Mutating a helical minibinder against Maribacter DinB

The target was the damage-inducible protein DinB from Maribacter, possibly a single domain of it. Its site was mostly helical, offering nonpolar side chains, a cluster of histidines and a rim of polar loops.

Target sequence: MKKLVSLLCMVMAIGFAHAQENLTQSTIQGLLKGNQDQVIQLAEAFSEEQYDWRPMEGVNSVAEALLHVAGSNYFIGSKMGFAPPEEVDVMGLTKITGKKNIIAALKKSNAWVLDKVGEVESSELGSEVDFGFMKMNKLGGLLIIMEHNGEHKGQLIAYARSNNVVPPWSE

Starting binder, 67 residues: EKKEELKELIKKISKNQETLYFMYFVLQDQPSSSGDPDEEVIKLKKEVKEEFDKSRDIAEMLKKLIE

The predicted pose of the binder on its target:
């Protein structure tokens, strides 16, 4: 009787702990997906000609901002130990031109990093990572990916409004 | 023998490309905290991008010589 009750309590405790293991990664992944979807909607809303628009000299154009997001997903993910797909030339992303090609590259990058966020195990969140611009941990990497996509979403919203483009989710 | 030397040069160029790419990546996220772009940052971003692109082109030319 007492040993069976102890076993049942242990099984239920393991189940509760396991159910909470992914809360951090899944929460960040959900927020990241929301940011990624809105960036793609913005990218689709700009005309082909507007892809070269920039608010001023020396600031990224629409095209450059989108490719920077795509490259940053691969860069941060690689620092966390995830090799980009072999067919992807990350450093060659800066050479991609054309609205259709840029959206395709961004979608591919987004899908990859979204999947990799979900692959980080809870036991690894505290593991040290050197991003070059700072030293943090894998939790920091997940947060940077999510925050960076949100930062450029905000930038692209401002770009859209500067060009009388209505963000598609507001229609 | 010459082929092996060219392979070592490509390896060194690749490491330099990673550094230039990192610099360009960081510079793209460096808007002026005062709201206006720093002229020195704008110039450096442009120069780093040009050196990176040049390095990529040279590396592709070297790879063709090996193949």
């Amino acid at each position: 009787m007492k040993k069976l009750v102890s076993l049942l309590c242990m099984v239920m405790a393991i189940g509760f702990a396991h159910a909470q293991e992914n809360l951090t990664q899944s929460t960040i992944q959900g927020l990241l997906k929301g940011n990624q979807d809105q960036v793609i909607q913005l990218a689709e809303a700009f005309s082909e000609e507007q892809y070269d628009w920039r608010p001023m000299e020396g600031v990224n154009s629409v095209a450059e901002a989108l490719l920077h997001v795509a490259g940053s997903n691969y860069f941060i993910g690689s620092k966390m130990g995830f090799a980009p797909p072999e067919e992807v030339d990350v450093m060659g992303l800066t050479k991609i031109t054309g609205k259709k090609n840029i959206i395709a590259a961004l979608k591919k990058s987004n899908a990859w990093v979204l999947d990799k966020v979900g692959e980080v195990e809870s036991s690894e969140l505290g593991s040290e990572v050197d991003f070059g611009f700072m030293k943090m941990n894998k939790l920091g990497g997940l947060l940077i990916i999510m925050e960076h996509n949100g930062e450029h979403k905000g930038q692209l919203i401002a770009y859209a409004r500067s060009n009388n483009v209505v963000p598609p989710w507001s229609e | 023998e010459k082929k092996e030397e060219l392979k070592e040069l490509i390896k060194k160029i690749s490491k330099n490309q990673e550094t230039l790419y990192f610099m360009y990546f960081v510079l793209q996220d460096q808007p002026s905290s005062s709201g206006d772009p720093d002229e020195e940052v704008i110039k450096l971003k442009k120069e780093v991008k040009e050196e990176f692109d040049k390095s990529r082109d040279i590396a592709e030319m070297l790879k063709k010589l090996i193949e």

Every structure and binding outcome here was computed, from a model's judgment of the predicted interface, and none was measured. Each candidate was built on and compared with the reference, the best design up to that point. The binder's first helix initially lay across target Met91, Phe75 and His68, while its second reached target Gly58, Asp89 and Lys95. Below, residues not marked as the target's belong to the binder.

The first candidate carried Q17M/F22N/Y24L, and its predicted hold on the target was far looser. In the first helix, Gln17 had touched target Met91, Phe22 had rested against target Phe75 and Phe133, and Tyr24 had grazed target Thr94. No reliable pose emerged. Losing an aromatic contact may have hurt, but the three mutations could not be separated.

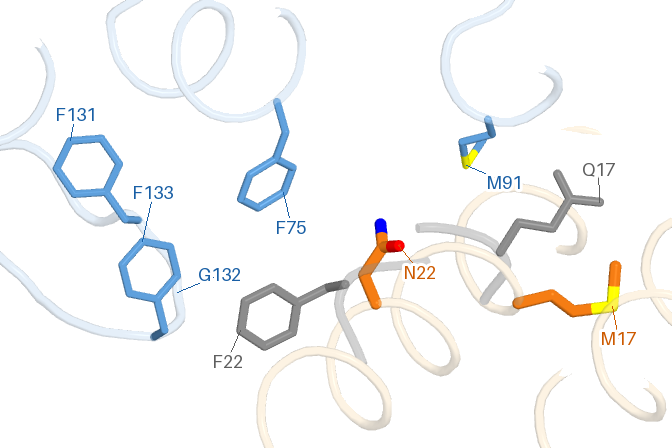
F22N and Q17M overlaid on the earlier pose near target Phe75, Met91 and Phe133, with old side chains gray, new ones orange and target residues blue. Here and below, any dashes link polar atoms that lie close in one sampled model; the text goes by what most predictions agree on, which may be fewer bonds.

Under F25L/Q28E/F52L, the modelled interface became stronger. Leu25 kept the old ring's contacts with target His68 and Phe75 and exchanged target Ser72 for Gly71. Glu28 preserved the glutamine's hydrogen bonds to target Asn60 and His68, while Leu52, in the second helix, largely withdrew from target Met91. Tyr21 also reached target Gly71, suggesting that the first helix had settled closer. This became the reference.

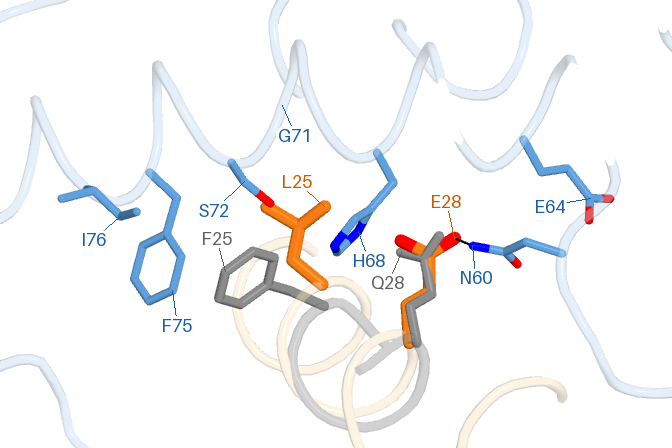
F25L and Q28E beside target Asn60, His68, Gly71 and Phe75.

Grafting Y21V/Y24N/K49H onto the reference greatly loosened its predicted grip. Tyr21 had covered target Gly71, Val90 and Met91, while Tyr24 and Lys49 had leaned on target Thr94. The model could not place the binder confidently, perhaps because two large rings had gone at once.

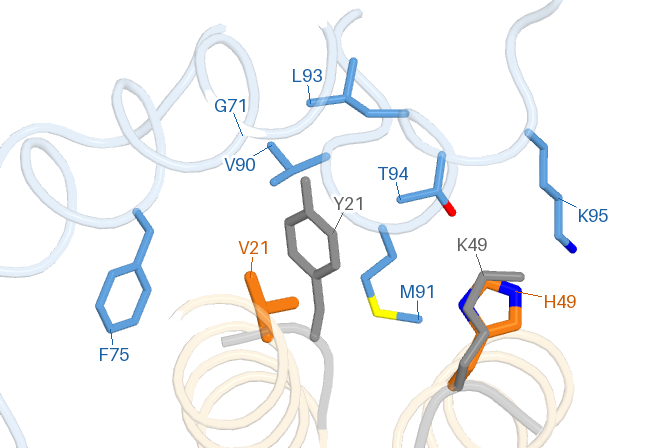
Y21V and K49H near target Gly71, Val90, Met91 and Thr94.

With Y21T alone, the computed hold was far looser, again without a dependable pose. This isolated the importance of Tyr21. Threonine was probably too short to span the surface from target Gly71 to Met91.

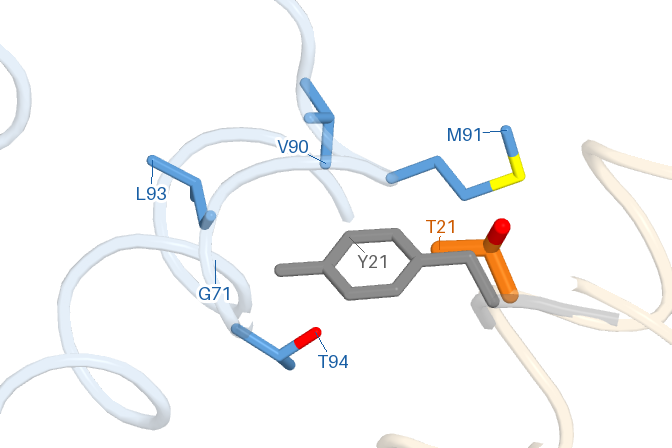
Y21T facing target Gly71, Val90 and Met91.

Under V26M, the predicted interface was neither stronger nor weaker. Valine had touched target Phe75 and Phe133, whereas methionine met only the latter. This first-helix position seemed to tolerate either nonpolar side chain.

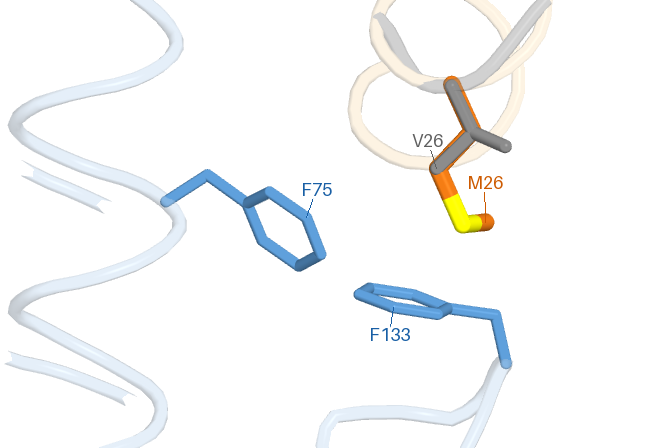
V26M beside target Phe75 and Phe133.

Adding E18K/D53N/R56I loosened the expected grip. Position 18 stayed marginal to target Met91. In the second helix, Asp53 and Arg56 gave up salt bridges to target Lys95 and Asp89, respectively. A hydrogen bond from Asn53 to target Thr94 and a new bridge from Asp57 to target Lys95 apparently did not compensate.

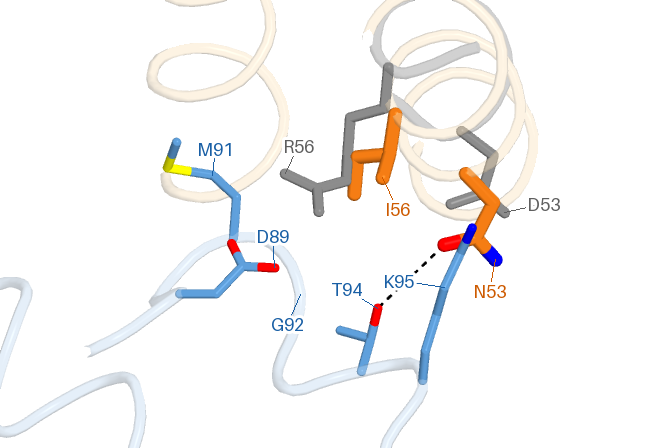
R56I and D53N near target Asp89, Met91, Thr94 and Lys95.

The mutation S14T left the modelled hold about the same. Both serine and threonine only brushed target Met91, so the extra methyl group had little to engage.

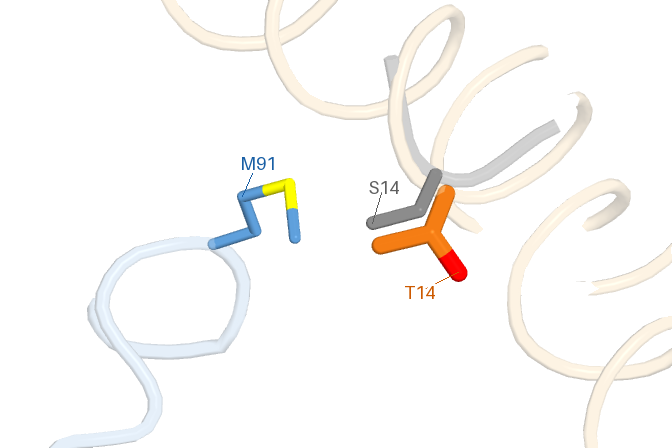
S14T near target Met91.

Under S14F/P37V/I42V, the computed interface was essentially as strong as before. Phe14 reached target Met91, Val37 in the connecting loop kept target Met56 but lost target Val59, and Val42 still touched target Gly58. These peripheral changes either mattered little or cancelled out.

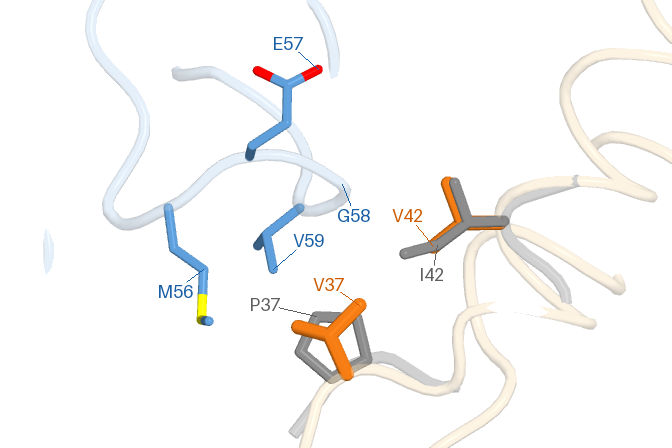
P37V and I42V along target Met56, Gly58 and Val59.

Introducing P31I/R56F/A59R improved the predicted grip. Ile31, ending the first helix, met target Val59 where proline had made no lasting contact. Phe56 spread over target Met91, Gly92 and Lys95. The salt bridge to target Asp89 passed from position 56 to Arg59, a previously idle position, and Asp57 paired with target Lys95. The set plausibly added packing without sacrificing the charge pair, and it became the reference.

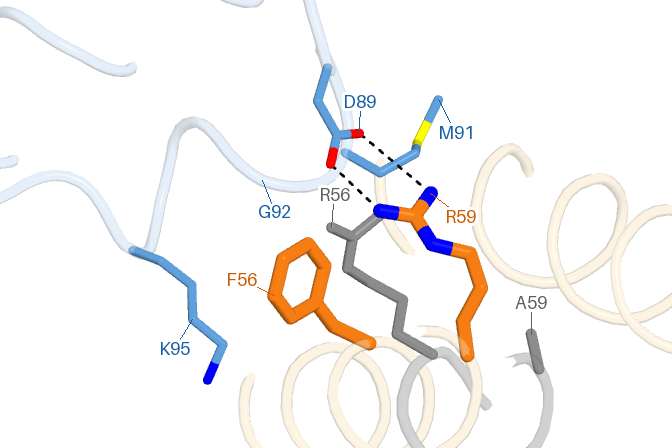
R56F and A59R around target Asp89, Met91, Gly92 and Lys95.

With L25N/D29E/R59Y, the expected hold was much looser, and no trustworthy pose remained. The mutations put a polar group against target Phe75, lengthened the aspartate that had hydrogen bonded to target His68, His148 and His152, and removed the partner of target Asp89. Any of these could have contributed.

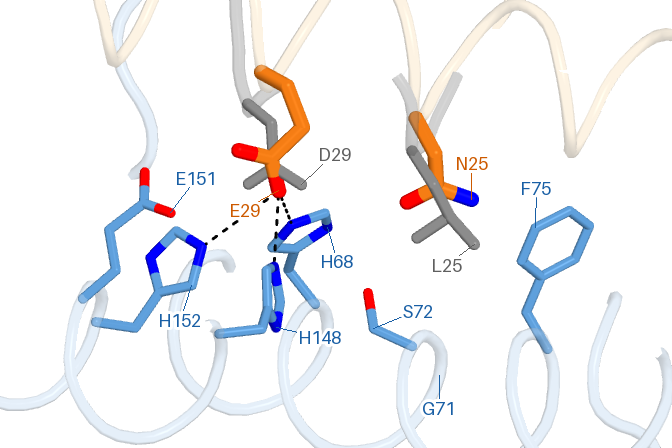
D29E and L25N near target His68, Phe75, His148 and His152.

Under Y21Q/D29R/P37Y, the predicted interface became far weaker. Gln21 retained only target Met91 from the tyrosine's contacts. Arg29 formed salt bridges with target Glu147 and Glu151 but abandoned the histidine hydrogen bonds, while Tyr37 lay against target Met56 and Val59. The new charge pairs seemed poor compensation for disturbing two central positions.

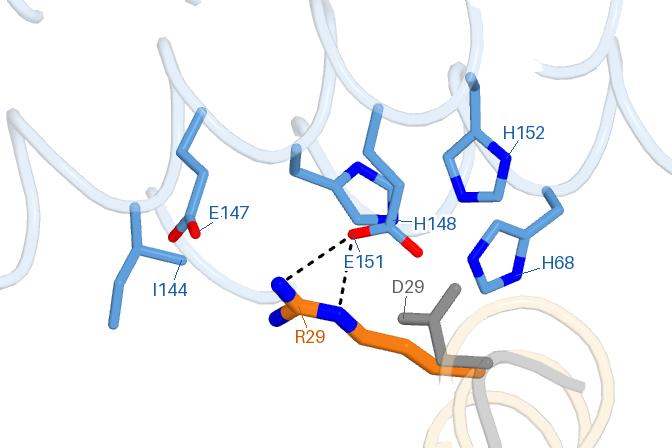
D29R among target His68, Glu147, His148, Glu151 and His152.

Placing F22Y/L25F/E28Y on the reference sharply loosened its computed grip, leaving the pose uncertain. All three first-helix side chains grew, two of them beside target Phe75, and the carboxylate that had bonded to target Asn60 and His68 disappeared. Crowding was a possible cause.

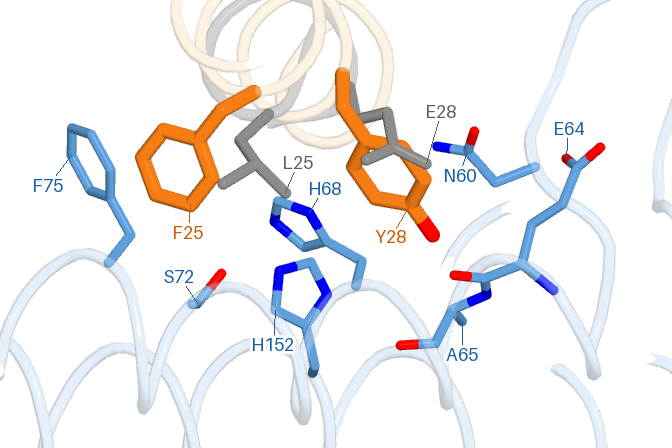
E28Y and L25F near target Asn60, His68 and Phe75.

With S32H, the predicted hold was neither tighter nor looser. Serine had skimmed target Glu151, His152 and Gln155, whereas histidine lay against all three and hydrogen bonded to the glutamate and glutamine. The richer contacts did not explain the flat result.

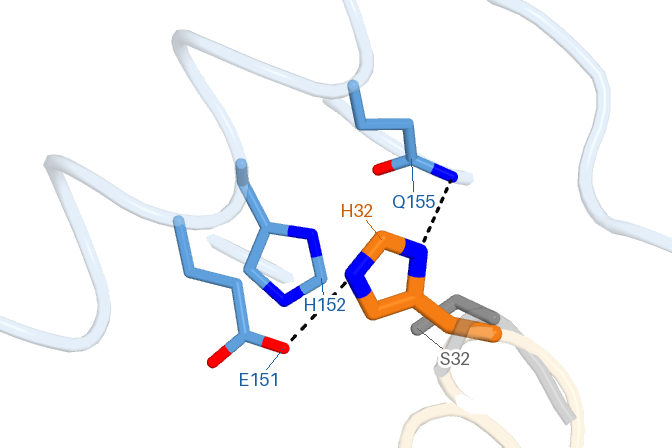
S32H facing target Glu151, His152 and Gln155.

Under L25F alone, the modelled interface became weaker. The restored ring still touched target His68 and Phe75, and reached target Ser72 and His148 in place of Gly71. Leucine probably fitted this spot better, which suggested that F25L had contributed to the earlier gain.

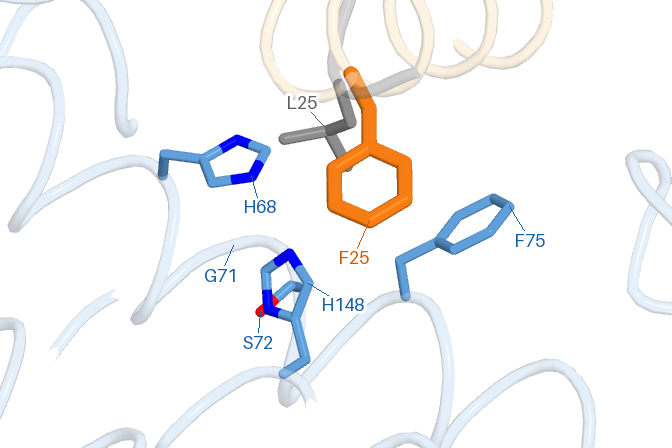
L25F among target His68, Gly71, Ser72, Phe75 and His148.

Grafting Q17M onto the reference improved its predicted grip. Both side chains touched target Met91, but methionine likely suited that nonpolar neighbor better than an amide did. Ser32 also gained a hydrogen bond to target Gln155. This became the reference, and it suggested that the first candidate had suffered from its other mutations.

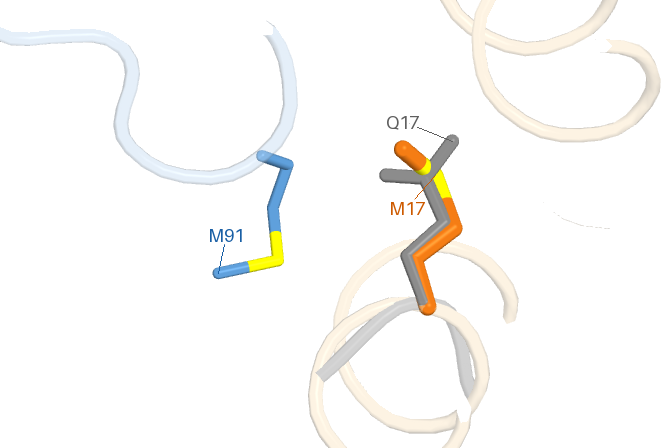
Q17M against target Met91.

With L25Y/E28V/K49R, the computed hold was far looser. Tyr25 extended to target Ser72 and Phe133, Val28 lost the hydrogen bonds to target Asn60 and His68, and Tyr21 slipped off target Gly71. Arg49 bridged to target Glu64 and bonded to the backbone of target Thr94, but this apparently could not offset the central losses.

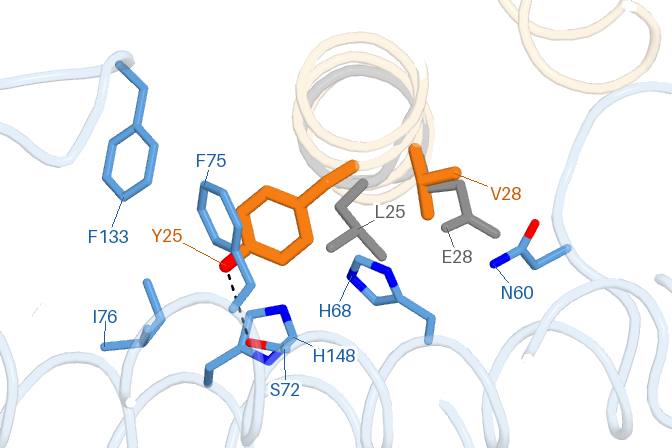
L25Y and E28V near target Asn60, His68, Phe75 and Phe133.

Under D29Q/F56N/R59Y, the expected interface became weaker. Gln29 kept the histidine hydrogen bonds and added one to target Glu151. However, Asn56 lost the ring's packing around target Met91, and Tyr59 let go of target Asp89, so the second helix was the likelier source of the decline.

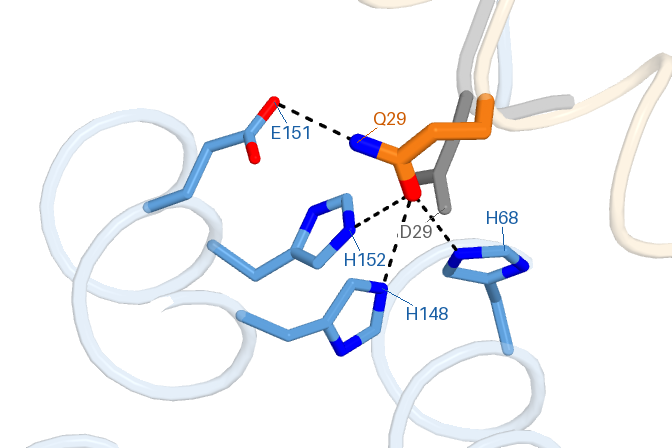
D29Q among target His68, His148, Glu151 and His152.

Adding M17L/L25Y/D57W loosened the predicted grip. Leu17 still touched target Met91, but Trp57 surrendered the salt bridge to target Lys95, which Asp53 took up. Tyr25 left target Phe75 and bonded to the backbone of target Leu67, while Tyr21 again lost target Gly71. A ring at position 25 may have displaced its neighbor.

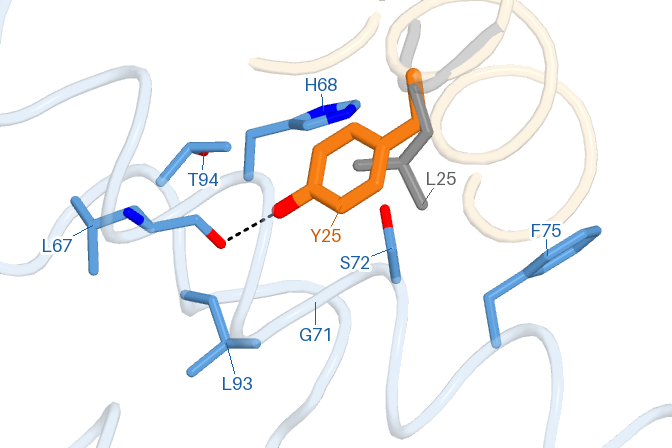
L25Y near target Leu67, His68, Gly71 and Phe75.

The best design overall therefore carried Q17M/F25L/Q28E/P31I/F52L/R56F/A59R. Its interface was modelled with confidence and predicted to be far stronger than the starting one.

Final sequence: EKKEELKELIKKISKNMETLYFMYLVLEDQISSSGDPDEEVIKLKKEVKEELDKSFDIREMLKKLIE

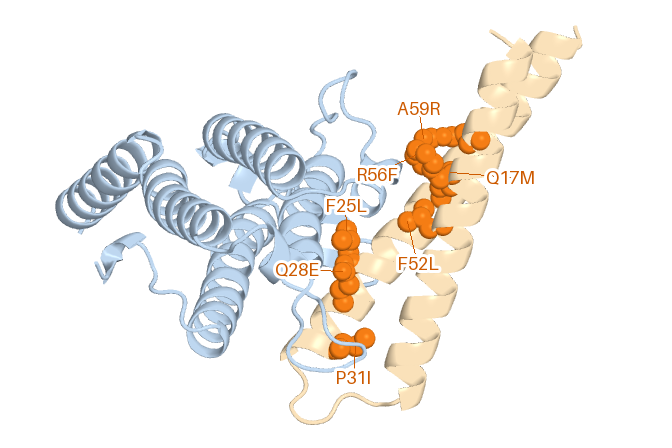
The final complex, with the target pale blue, the binder pale orange and side chains differing from the start as orange spheres.

For this target, the predictions favored nonpolar cover around target Met91, supplied by Met17, Tyr21 and Phe56, and leucine at position 25 against target His68 and Phe75. Single mutations supported the choices at 17, 21 and 25. Evidence from combined mutations favored keeping Phe22 on target Phe75, Glu28 bonded to target Asn60 and His68, and a hydrogen-bonding side chain such as Asp29 among the target's histidines. Ile31 on target Val59, Asp57 opposite target Lys95 and Arg59 opposite target Asp89 completed the rim. The predictions argued against shrinking Tyr21, putting an aromatic ring at 25, or trading central hydrogen bonds for outlying salt bridges, and extra contacts at 14 and 32 brought no evident benefit.